Designing an antibody Fv against a Marinifilum helix-turn-helix domain

This site asks a binder to handle two kinds of chemistry at once. On the helix-turn-helix type 11 domain-containing protein from Marinifilum, a patch of leucine, isoleucine, methionine and valine lies beside a helical face rich in lysine, arginine, asparagine and tyrosine. The first needs covering with nonpolar surface, while the second needs partners to replace the water that its polar groups give up.

The target sequence is: MNYEEFLKRMIYLKELIEKERTGTPEELANKLHISKSSVYRSINLLKNVGIPVDYSRAKGSYYLKKKKD

The starting Fv is: VH: EVQLVESGGGLVQPGGSLRLSCAASGFTLSDYAMNWVRQAPGKGLEWVGQIDDEDQESTTHYAESVKGRFTISRDDSKNSLYLQMNSLKTEDTAVYYCARTANSEDRKAYWGQGTTVTVSS VL: DIVMTQTPLSLSVTPGQPASISCKSSQSLPKFFGKTFLNWVLQKPGQSPQRLIYEASKRESGVPDRFSGSGSGTDFTLKISRVEAEDVGVYYCMQSLLDWTFGQGTKLEIK

The predicted pose of the binder on its target:
């Protein structure tokens, strides 16, 4: 794996989440040029570093929760 | 109190199958990525695989040594994690641990006590 | 394809004396949103593993402050300022960004 490109993609992903512009998991996979499985793993990694990512069906986007549980 | 308890280990012949269980208490298992780690007798720790949380469609990831033979799954109604092991080899002989993924200080790491799998003729 | 290499593989220490364990990764471990996914895990005799250190230098809750982790890039160190009898066991470094990779382990014994 190319860690530089991976890190750049993860930074971009976090920006999309902050702006609530990811789309659905499938749409996000298309935007990032990765598999849907890799999208899910990427979201899990953000959660593992304490970034409070959740998904909203109403918005059709991932977003940041205000507070951790 | 968070606890993880593995079960289902035993003696099995090469080529056989075995299903391990990991019962979780004190937290909702489907909210976390979960891992399987094994340790062959007298050897170090080896990662087996991971299942993502339910919000990430429970996607699975495996070490190359077990791909195509092992399957990780979860049953939310029983708050339990499973490892289905097929086409077992003698080198799969190990103590198997389940572990909760924790890379931040607000997600403490937890390991079970392990269950022993012996693959032998 | 990351390899984690520990030195020494075995260590015998007089109680009260310091101990130091080195862990080198075959590739630089990048900072991911300011965090390095390098952990130290202890397996005491007859017990399951338990995490001591995460993010290279942060102690898990309940771990004594005589344990400290440091390092970045490819070179990481676990130090025990004053070894006690309860510290015996096997110490593993492991990286946890995506797939997990463990070092070979370092067995700590009391002289």
């Amino acid at each position: 794996m190319n860690y530089e490109e991976f890190l750049k993609r993860m930074i971009y992903l976090k920006e999309l989440i902050e702006k609530e512009r990811t789309g659905t998991p499938e749409e996000l996979a298309n935007k990032l040029h990765i598999s849907k499985s890799s999208v899910y793993r990427s979201i899990n990694l953000l959660k593992n570093v304490g970034i409070p990512v959740d998904y909203s069906r109403a918005k059709g986007s991932y977003y940041l929760k205000k507070k951790k549980d | 109190e968070v606890q993880l308890v593995e079960s289902g280990g035993g003696l099995v012949q090469p080529g056989g199958s075995l299903r391990l269980s990991c019962a979780a208490s004190g937290f909702t298992l489907s909210d976390y990525a979960m891992n399987w780690v094994r340790q062959a007798p007298g050897k170090g720790l080896e990662w087996v695989g991971q299942i993502d949380d339910e919000d990430q469609e429970s996607t699975t990831h495996y070490a190359e040594s077990v791909k195509g033979r092992f399957t990780i799954s979860r049953d939310d109604s029983k708050n339990s994690l499973y490892l289905q092991m097929n086409s077992l080899k003698t080198e799969d002989t190990a103590v198997y641990y389940c572990a909760r993924t924790a890379n931040s200080e607000d997600r403490k790491a937890y390991w079970g006590q392990g269950t022993t799998v012996t693959v032998s003729s | 394809d990351i390899v984690m290499t520990q030195t020494p593989l075995s260590l015998s220490v007089t109680p009260g004396q310091p101990a130091s364990i080195s862990c080198k990764s075959s590739q630089s471990l990048p900072k991911f949103f300011g965090k390095t996914f390098l952990n130290w895990v202890l397996q005491k005799p007859g017990q399951s593993p338990q995490r001591l250190i995460y993010e290279a230098s942060k102690r898990e809750s309940g771990v004594p402050d005589r344990f400290s982790g440091s390092g970045s890039g490819t070179d990481f160190t676990l130090k025990i300022s004053r070894v006690e009898a309860e510290d015996v066991g096997v110490y593993y470094c492991m990286q946890s960004l995506l797939d997990w990779t463990f070092g070979q382990g370092t067995k700590l014994e009391i002289k």

All structures here are computed, and each effect on binding is a judgement drawn from how a predicted interface was rated, with nothing measured. Binder residues carry HC or LC for the heavy or light chain, each numbered sequentially, and residues without a prefix belong to the target.

At the start, LC F32 and LC F33 of CDR-L1 cover the hydrophobic patch around L7, M10 and L46. CDR-H2 lies along Y40 and I43, and salt bridges join HC D53 to K47 and LC D99 to R41. This is the first baseline, and each design is made from the baseline of the moment and compared with it.

The first design combines HC Q56→V with LC F32→W, and predicted affinity falls sharply. In the baseline, the glutamine rests on Y40 and I43, and the phenylalanine sits among L7, M10, L45, L46 and V49. The mutant cannot be placed reliably on the target, so there are no new contacts to read. Tryptophan may be too bulky, but either mutation could be responsible.

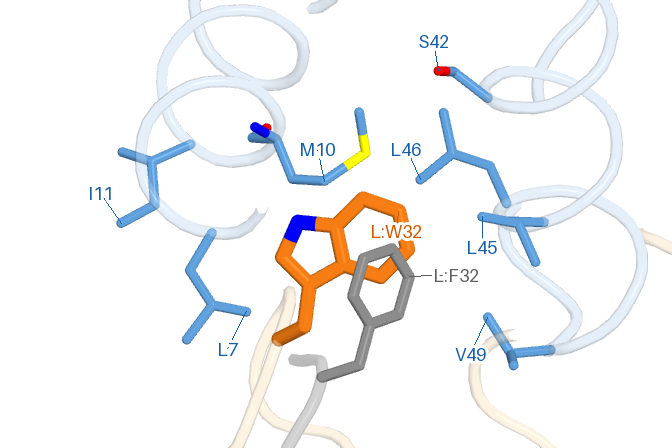
LC F32→W near target L7, M10, L45, L46 and V49, with the old side chain in gray, the new one in orange and target residues in blue. Each close-up shows one of several predicted models, with close polar atoms joined by dashes; the text counts only contacts that most of the models share.

With HC D55→Q in CDR-H2, the modelled interaction gets much stronger. The aspartate only grazes K47, whereas glutamine hydrogen-bonds to K47 and D54 and lies against Y55. A longer, neutral side chain probably suits this spot because it can donate a hydrogen bond to D54, which a carboxylate would repel. Nearby, HC Q56 gains a hydrogen bond to Y62 and HC E57 gains one to Y40. This design becomes the baseline.

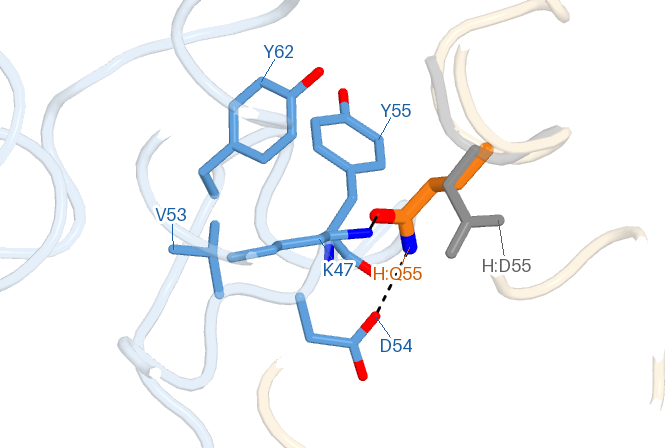
HC D55→Q with target K47, D54, Y55 and Y62.

Next door, HC Q56→N greatly reduces predicted binding. Asparagine still touches Y40 and I43, but the hydrogen bond to Y62 goes, as does that between HC D52 and N44. The amide is the same and the side chain is one methylene shorter, so reach is the likely problem.

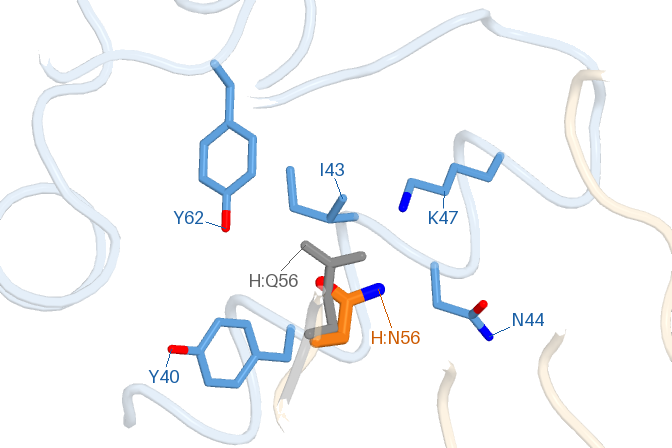
HC Q56→N with target Y40, I43 and Y62.

Pairing HC A33→N in CDR-H1 with LC K35→V in CDR-L1 is expected to give a far weaker binder. The alanine has no consistent partner and the asparagine merely brushes N44, while valine keeps the lysine's contact with V49. Some contacts appear elsewhere, but the heavy chain loses packing on S37, N44 and N48. The effects of the two mutations cannot be separated.

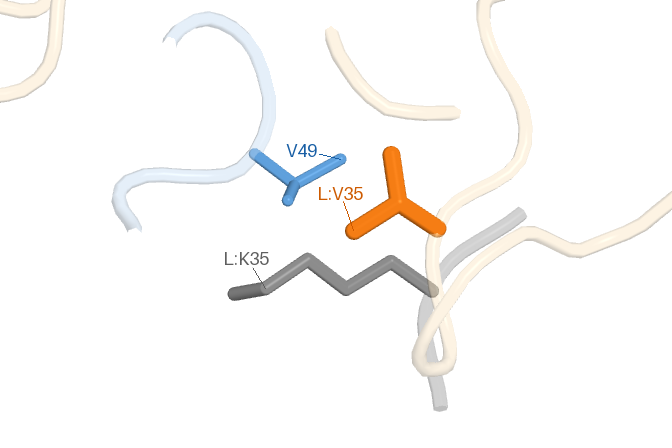
LC K35→V beside target V49.

In CDR-H3, HC S104→R makes predicted affinity fall steeply. Serine fits against G50 and P52 while its backbone hydrogen-bonds to the backbone of K47. Arginine gives up these contacts and brings a positive charge close to K47. Bulk and repulsion plausibly shift the loop, since HC T101 also comes off N48 and HC R107 off V49.

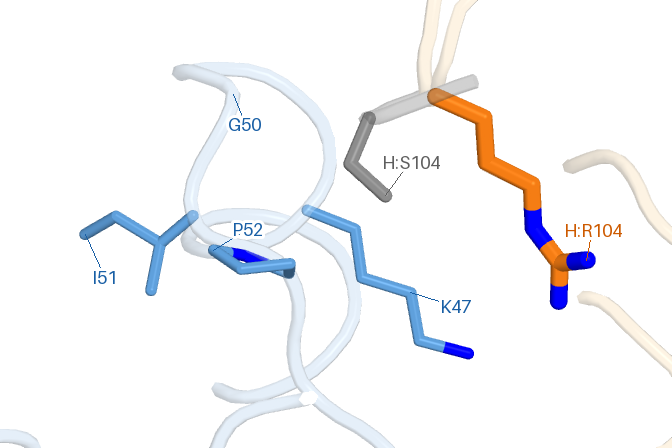
HC S104→R with target K47, G50 and P52.

HC E57→D in CDR-H2 leaves predicted binding essentially unchanged. The shorter acid still leans on Y40 but no longer hydrogen-bonds to it, which suggests that this bond contributes little. The baseline keeps glutamate.

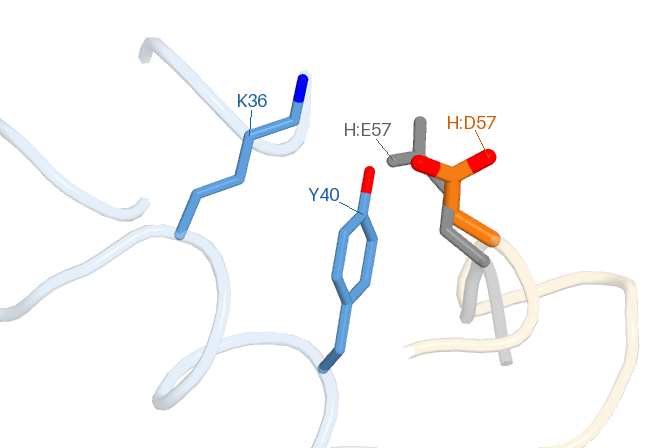
HC E57→D with target K36 and Y40.

The modelled interaction gets weaker with HC A102→L in CDR-H3. Alanine makes only glancing contact with K47 and N48, and leucine does no more than skim N48. Its neighbours seem to pay for the added bulk: HC T101 loses N48, HC S104 loses P52, and the salt bridge from HC E105 to K65 breaks.

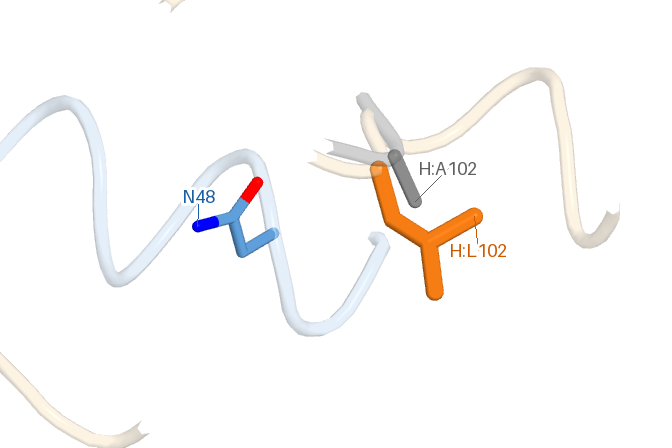
HC A102→L beside target N48.

When HC S104→I comes together with LC F37→W, predicted binding is greatly reduced. Isoleucine stays against G50 and P52 but lacks serine's backbone hydrogen bond to K47. Tryptophan touches V49 as phenylalanine does, yet HC R107 and LC K35 both lose their packing there. The missing backbone bond recalls the arginine variant, although crowding by the larger ring could also contribute.

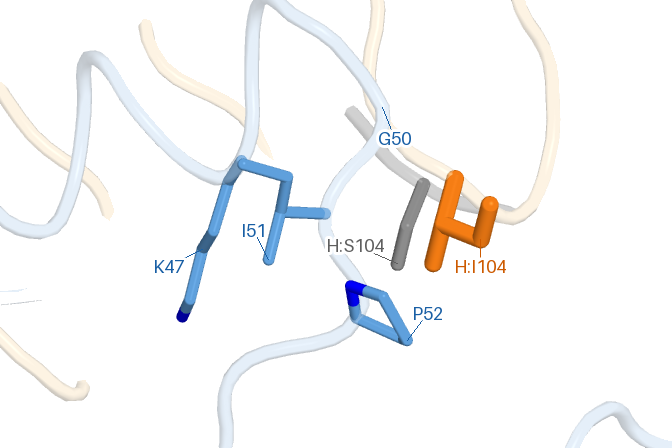
HC S104→I with target K47, G50 and P52.

After HC D52→Y in CDR-H2, predicted affinity stays about level. The aspartate's hydrogen bond to N44 is exchanged for broader packing across Y40, R41 and N44. Elsewhere, HC E57 gains a salt bridge to K36 but also approaches the like-charged E26, and packing contacts with S37 and Y3 are lost. Gains and losses appear to cancel, and the mutation is not kept.

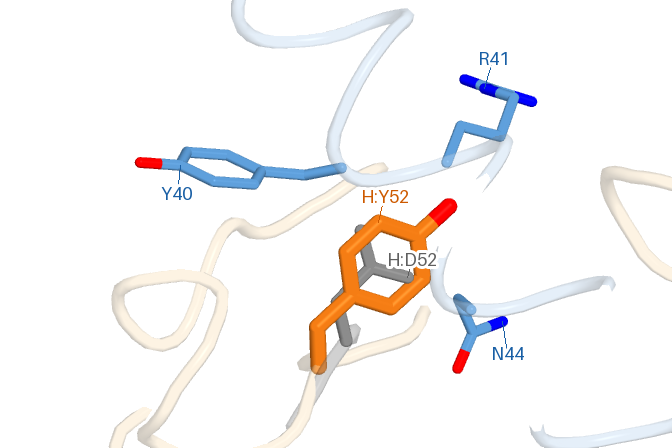
HC D52→Y with target Y40, R41 and N44.

A design with HC S104→L and, in CDR-L3, LC L97→S is expected to be a much weaker binder. It replaces both the serine that lies against K47, G50 and P52 and the leucine that covers Y3 and L45. No dependable binding arrangement emerges, so crowding at the first site and lost hydrophobic surface at the second remain conjectures.

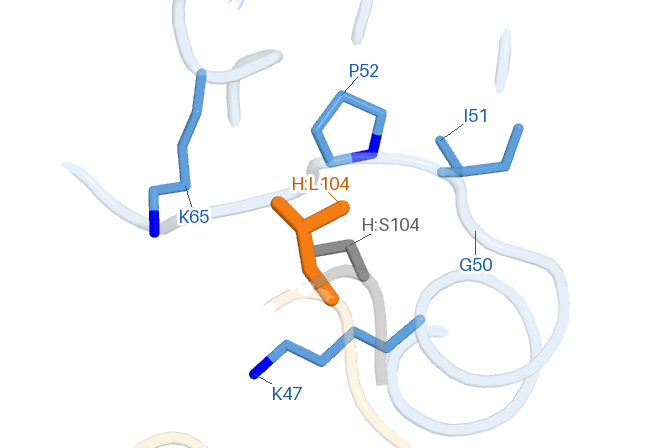
HC S104→L with target K47, G50, P52 and K65.

Reversing a charge with HC E57→R makes the modelled interaction far weaker. Arginine keeps the packing on Y40, loses the hydrogen bond to it and sits close to K36. Aspartate loses the same bond without apparent cost, so repulsion from K36 is the more likely explanation.

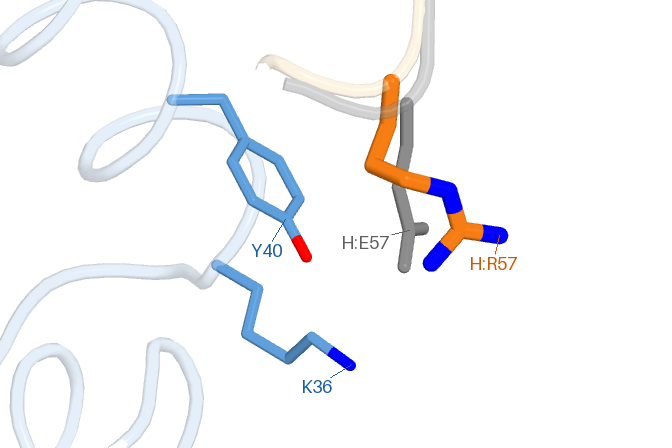
HC E57→R with target K36 and Y40.

With HC A102→G and LC L97→F, predicted affinity falls a long way. Phenylalanine adds F6 to the leucine's contacts with Y3 and L45, and glycine, like alanine, hardly meets the target. CDR-H3 rearranges, however: HC N103 gains a backbone hydrogen bond to N48, while HC S104 loses its backbone bond to K47 and its contact with G50. Glycine may loosen the loop, but this pair does not isolate the cause.

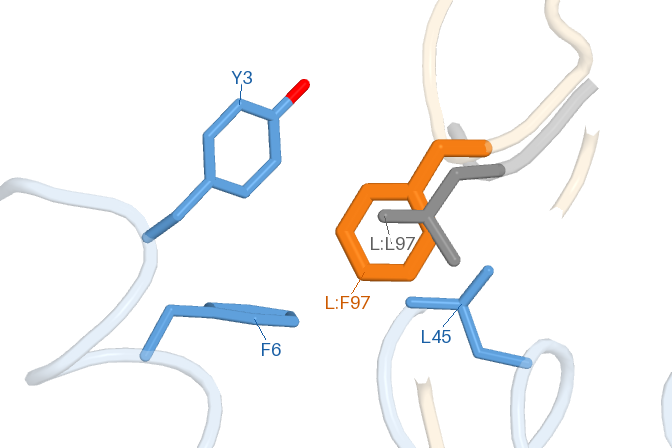
LC L97→F with target Y3, F6 and L45.

HC T101→E in CDR-H3 improves predicted binding. Threonine simply rests against N48, whereas glutamate hydrogen-bonds to it, and HC Q50 gains a hydrogen bond to R41. A carboxylate is a good acceptor for an asparagine amide, which plausibly explains the gain. The mutation joins HC D55→Q in the baseline.

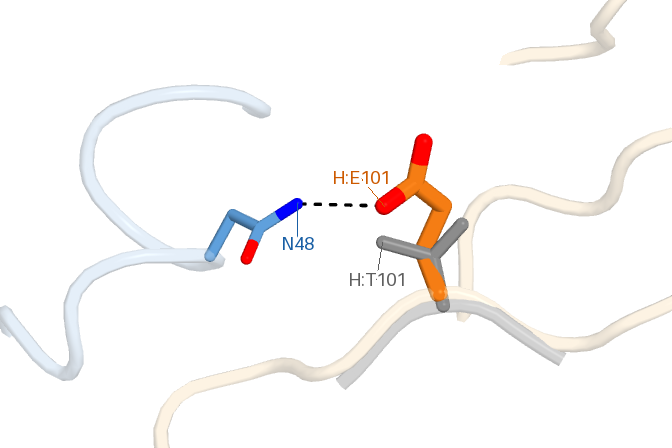
HC T101→E beside target N48.

Combining HC Q56→W with HC R107→L weakens the modelled interaction. Tryptophan lies on Y55, abandoning the glutamine's contacts with Y40, I43 and Y62. In CDR-H3, arginine hydrogen-bonds to the backbone of N48 and covers V49 and G50, whereas leucine finds no lasting partner. The salt bridge from HC D53 to K47 and the hydrogen bond from HC Q55 to D54 also go, and new light-chain contacts at M1 and Y3 apparently do not compensate. Either mutation may be at fault.

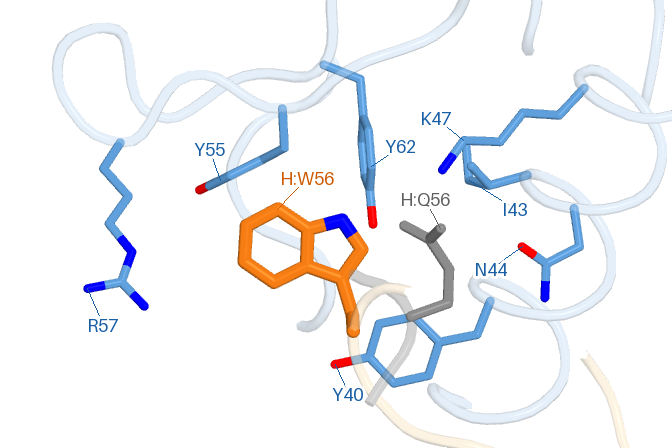
HC Q56→W with target Y40, I43, Y55 and Y62.

HC E57→R, made on the baseline that now contains HC E101, leaves predicted affinity about where it is. Arginine again keeps the packing on Y40 without the hydrogen bond, but this time shows no close approach to K36, and neighbouring residues pick up contacts with Y40 and N44. That fits the idea that its cost depends on where the charge settles. Glutamate is retained.

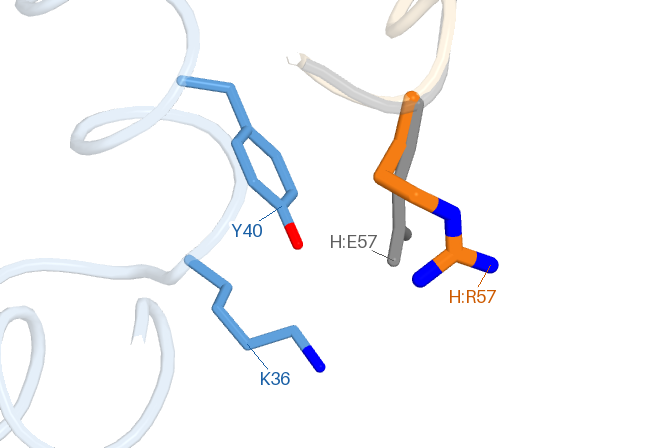
HC E57→R with target K36 and Y40.

On this same baseline, HC Q56→N is expected to give a far weaker binder. Contact with Y40 and I43 survives, but the hydrogen bond to Y62 disappears, along with the bond from HC E57 to Y40 and the packing of HC D52 on N44. Both asparagine designs lose Y62, which strengthens the case that glutamine's length matters.

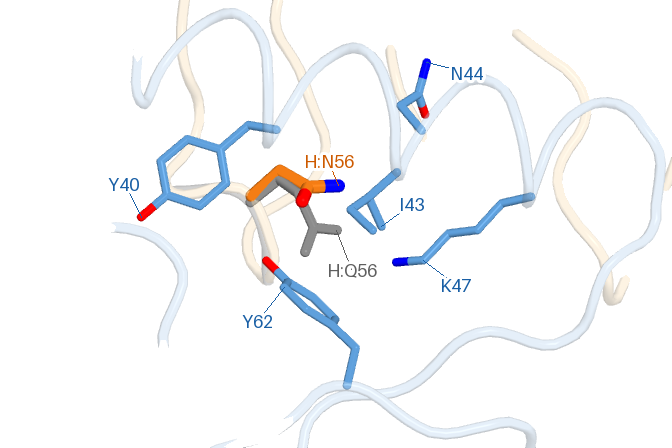
HC Q56→N with target Y40, I43, N44 and Y62.

With HC D52→L and LC F32→L, predicted affinity rises. HC L52 trades the aspartate's hydrogen bond to N44 for packing that spans Y40 and N44, and HC E101 now supplies a hydrogen bond to N44. LC L32 keeps the phenylalanine's contacts with L7, M10 and L45 but not F6. Around them, LC P30 reaches L7 and HC H61 hydrogen-bonds to S37, while LC F33 leaves M10. Covering Y40 while keeping N44 satisfied may help, though neither mutation can be credited alone. Both are carried forward.

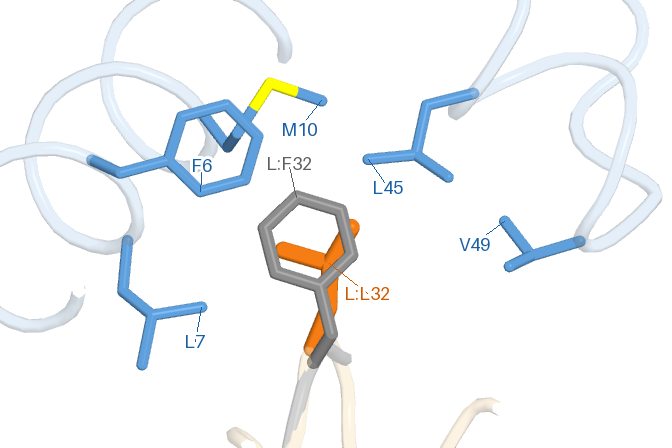
LC F32→L with target F6, L7, M10 and L45.

That design is the best overall. It carries HC D52→L, HC D55→Q, HC T101→E and LC F32→L, its interface is modelled with confidence, and it is expected to be a much stronger binder than the starting Fv.

Its sequence is: VH: EVQLVESGGGLVQPGGSLRLSCAASGFTLSDYAMNWVRQAPGKGLEWVGQILDEQQESTTHYAESVKGRFTISRDDSKNSLYLQMNSLKTEDTAVYYCAREANSEDRKAYWGQGTTVTVSS VL: DIVMTQTPLSLSVTPGQPASISCKSSQSLPKLFGKTFLNWVLQKPGQSPQRLIYEASKRESGVPDRFSGSGSGTDFTLKISRVEAEDVGVYYCMQSLLDWTFGQGTKLEIK

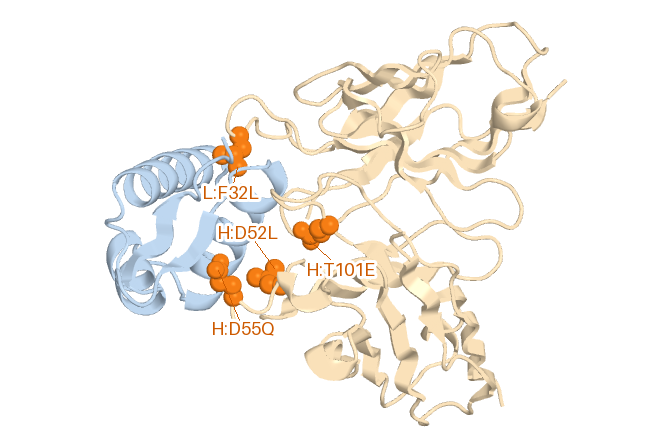
The whole final complex, with the target in pale blue, the binder in pale orange and the side chains that differ from the start as orange spheres.

On the polar face of this target, the predictions favor side chains long enough to reach specific hydrogen-bond partners. The clearest cases are glutamine at HC 55 for K47 and D54, glutamine at HC 56 for Y62, and glutamate at HC 101 for N48. They also favor small residues within CDR-H3, alanine at HC 102 and serine at HC 104, probably because these let the loop meet the backbone of K47. HC D53, HC E105 and LC D99 pair with K47, K65 and R41, although no design mutates them, and HC R107 bonds to the target backbone at N48 and V49.

On the hydrophobic patch, the favored design keeps a nonpolar cover made of LC P30, LC L32, LC F33, LC F37 and LC L97. Leucine is enough at LC 32, at least alongside leucine at HC 52, a position that also tolerates aspartate or tyrosine. The predictions argue against shortening HC 56, adding bulk at HC 102 or HC 104, and placing a positive charge close to K36 or K47. Larger aromatics at LC 32, LC 37 and LC 97 appear only in paired mutations with reduced predicted binding, so they call for caution, though their own effects remain unresolved.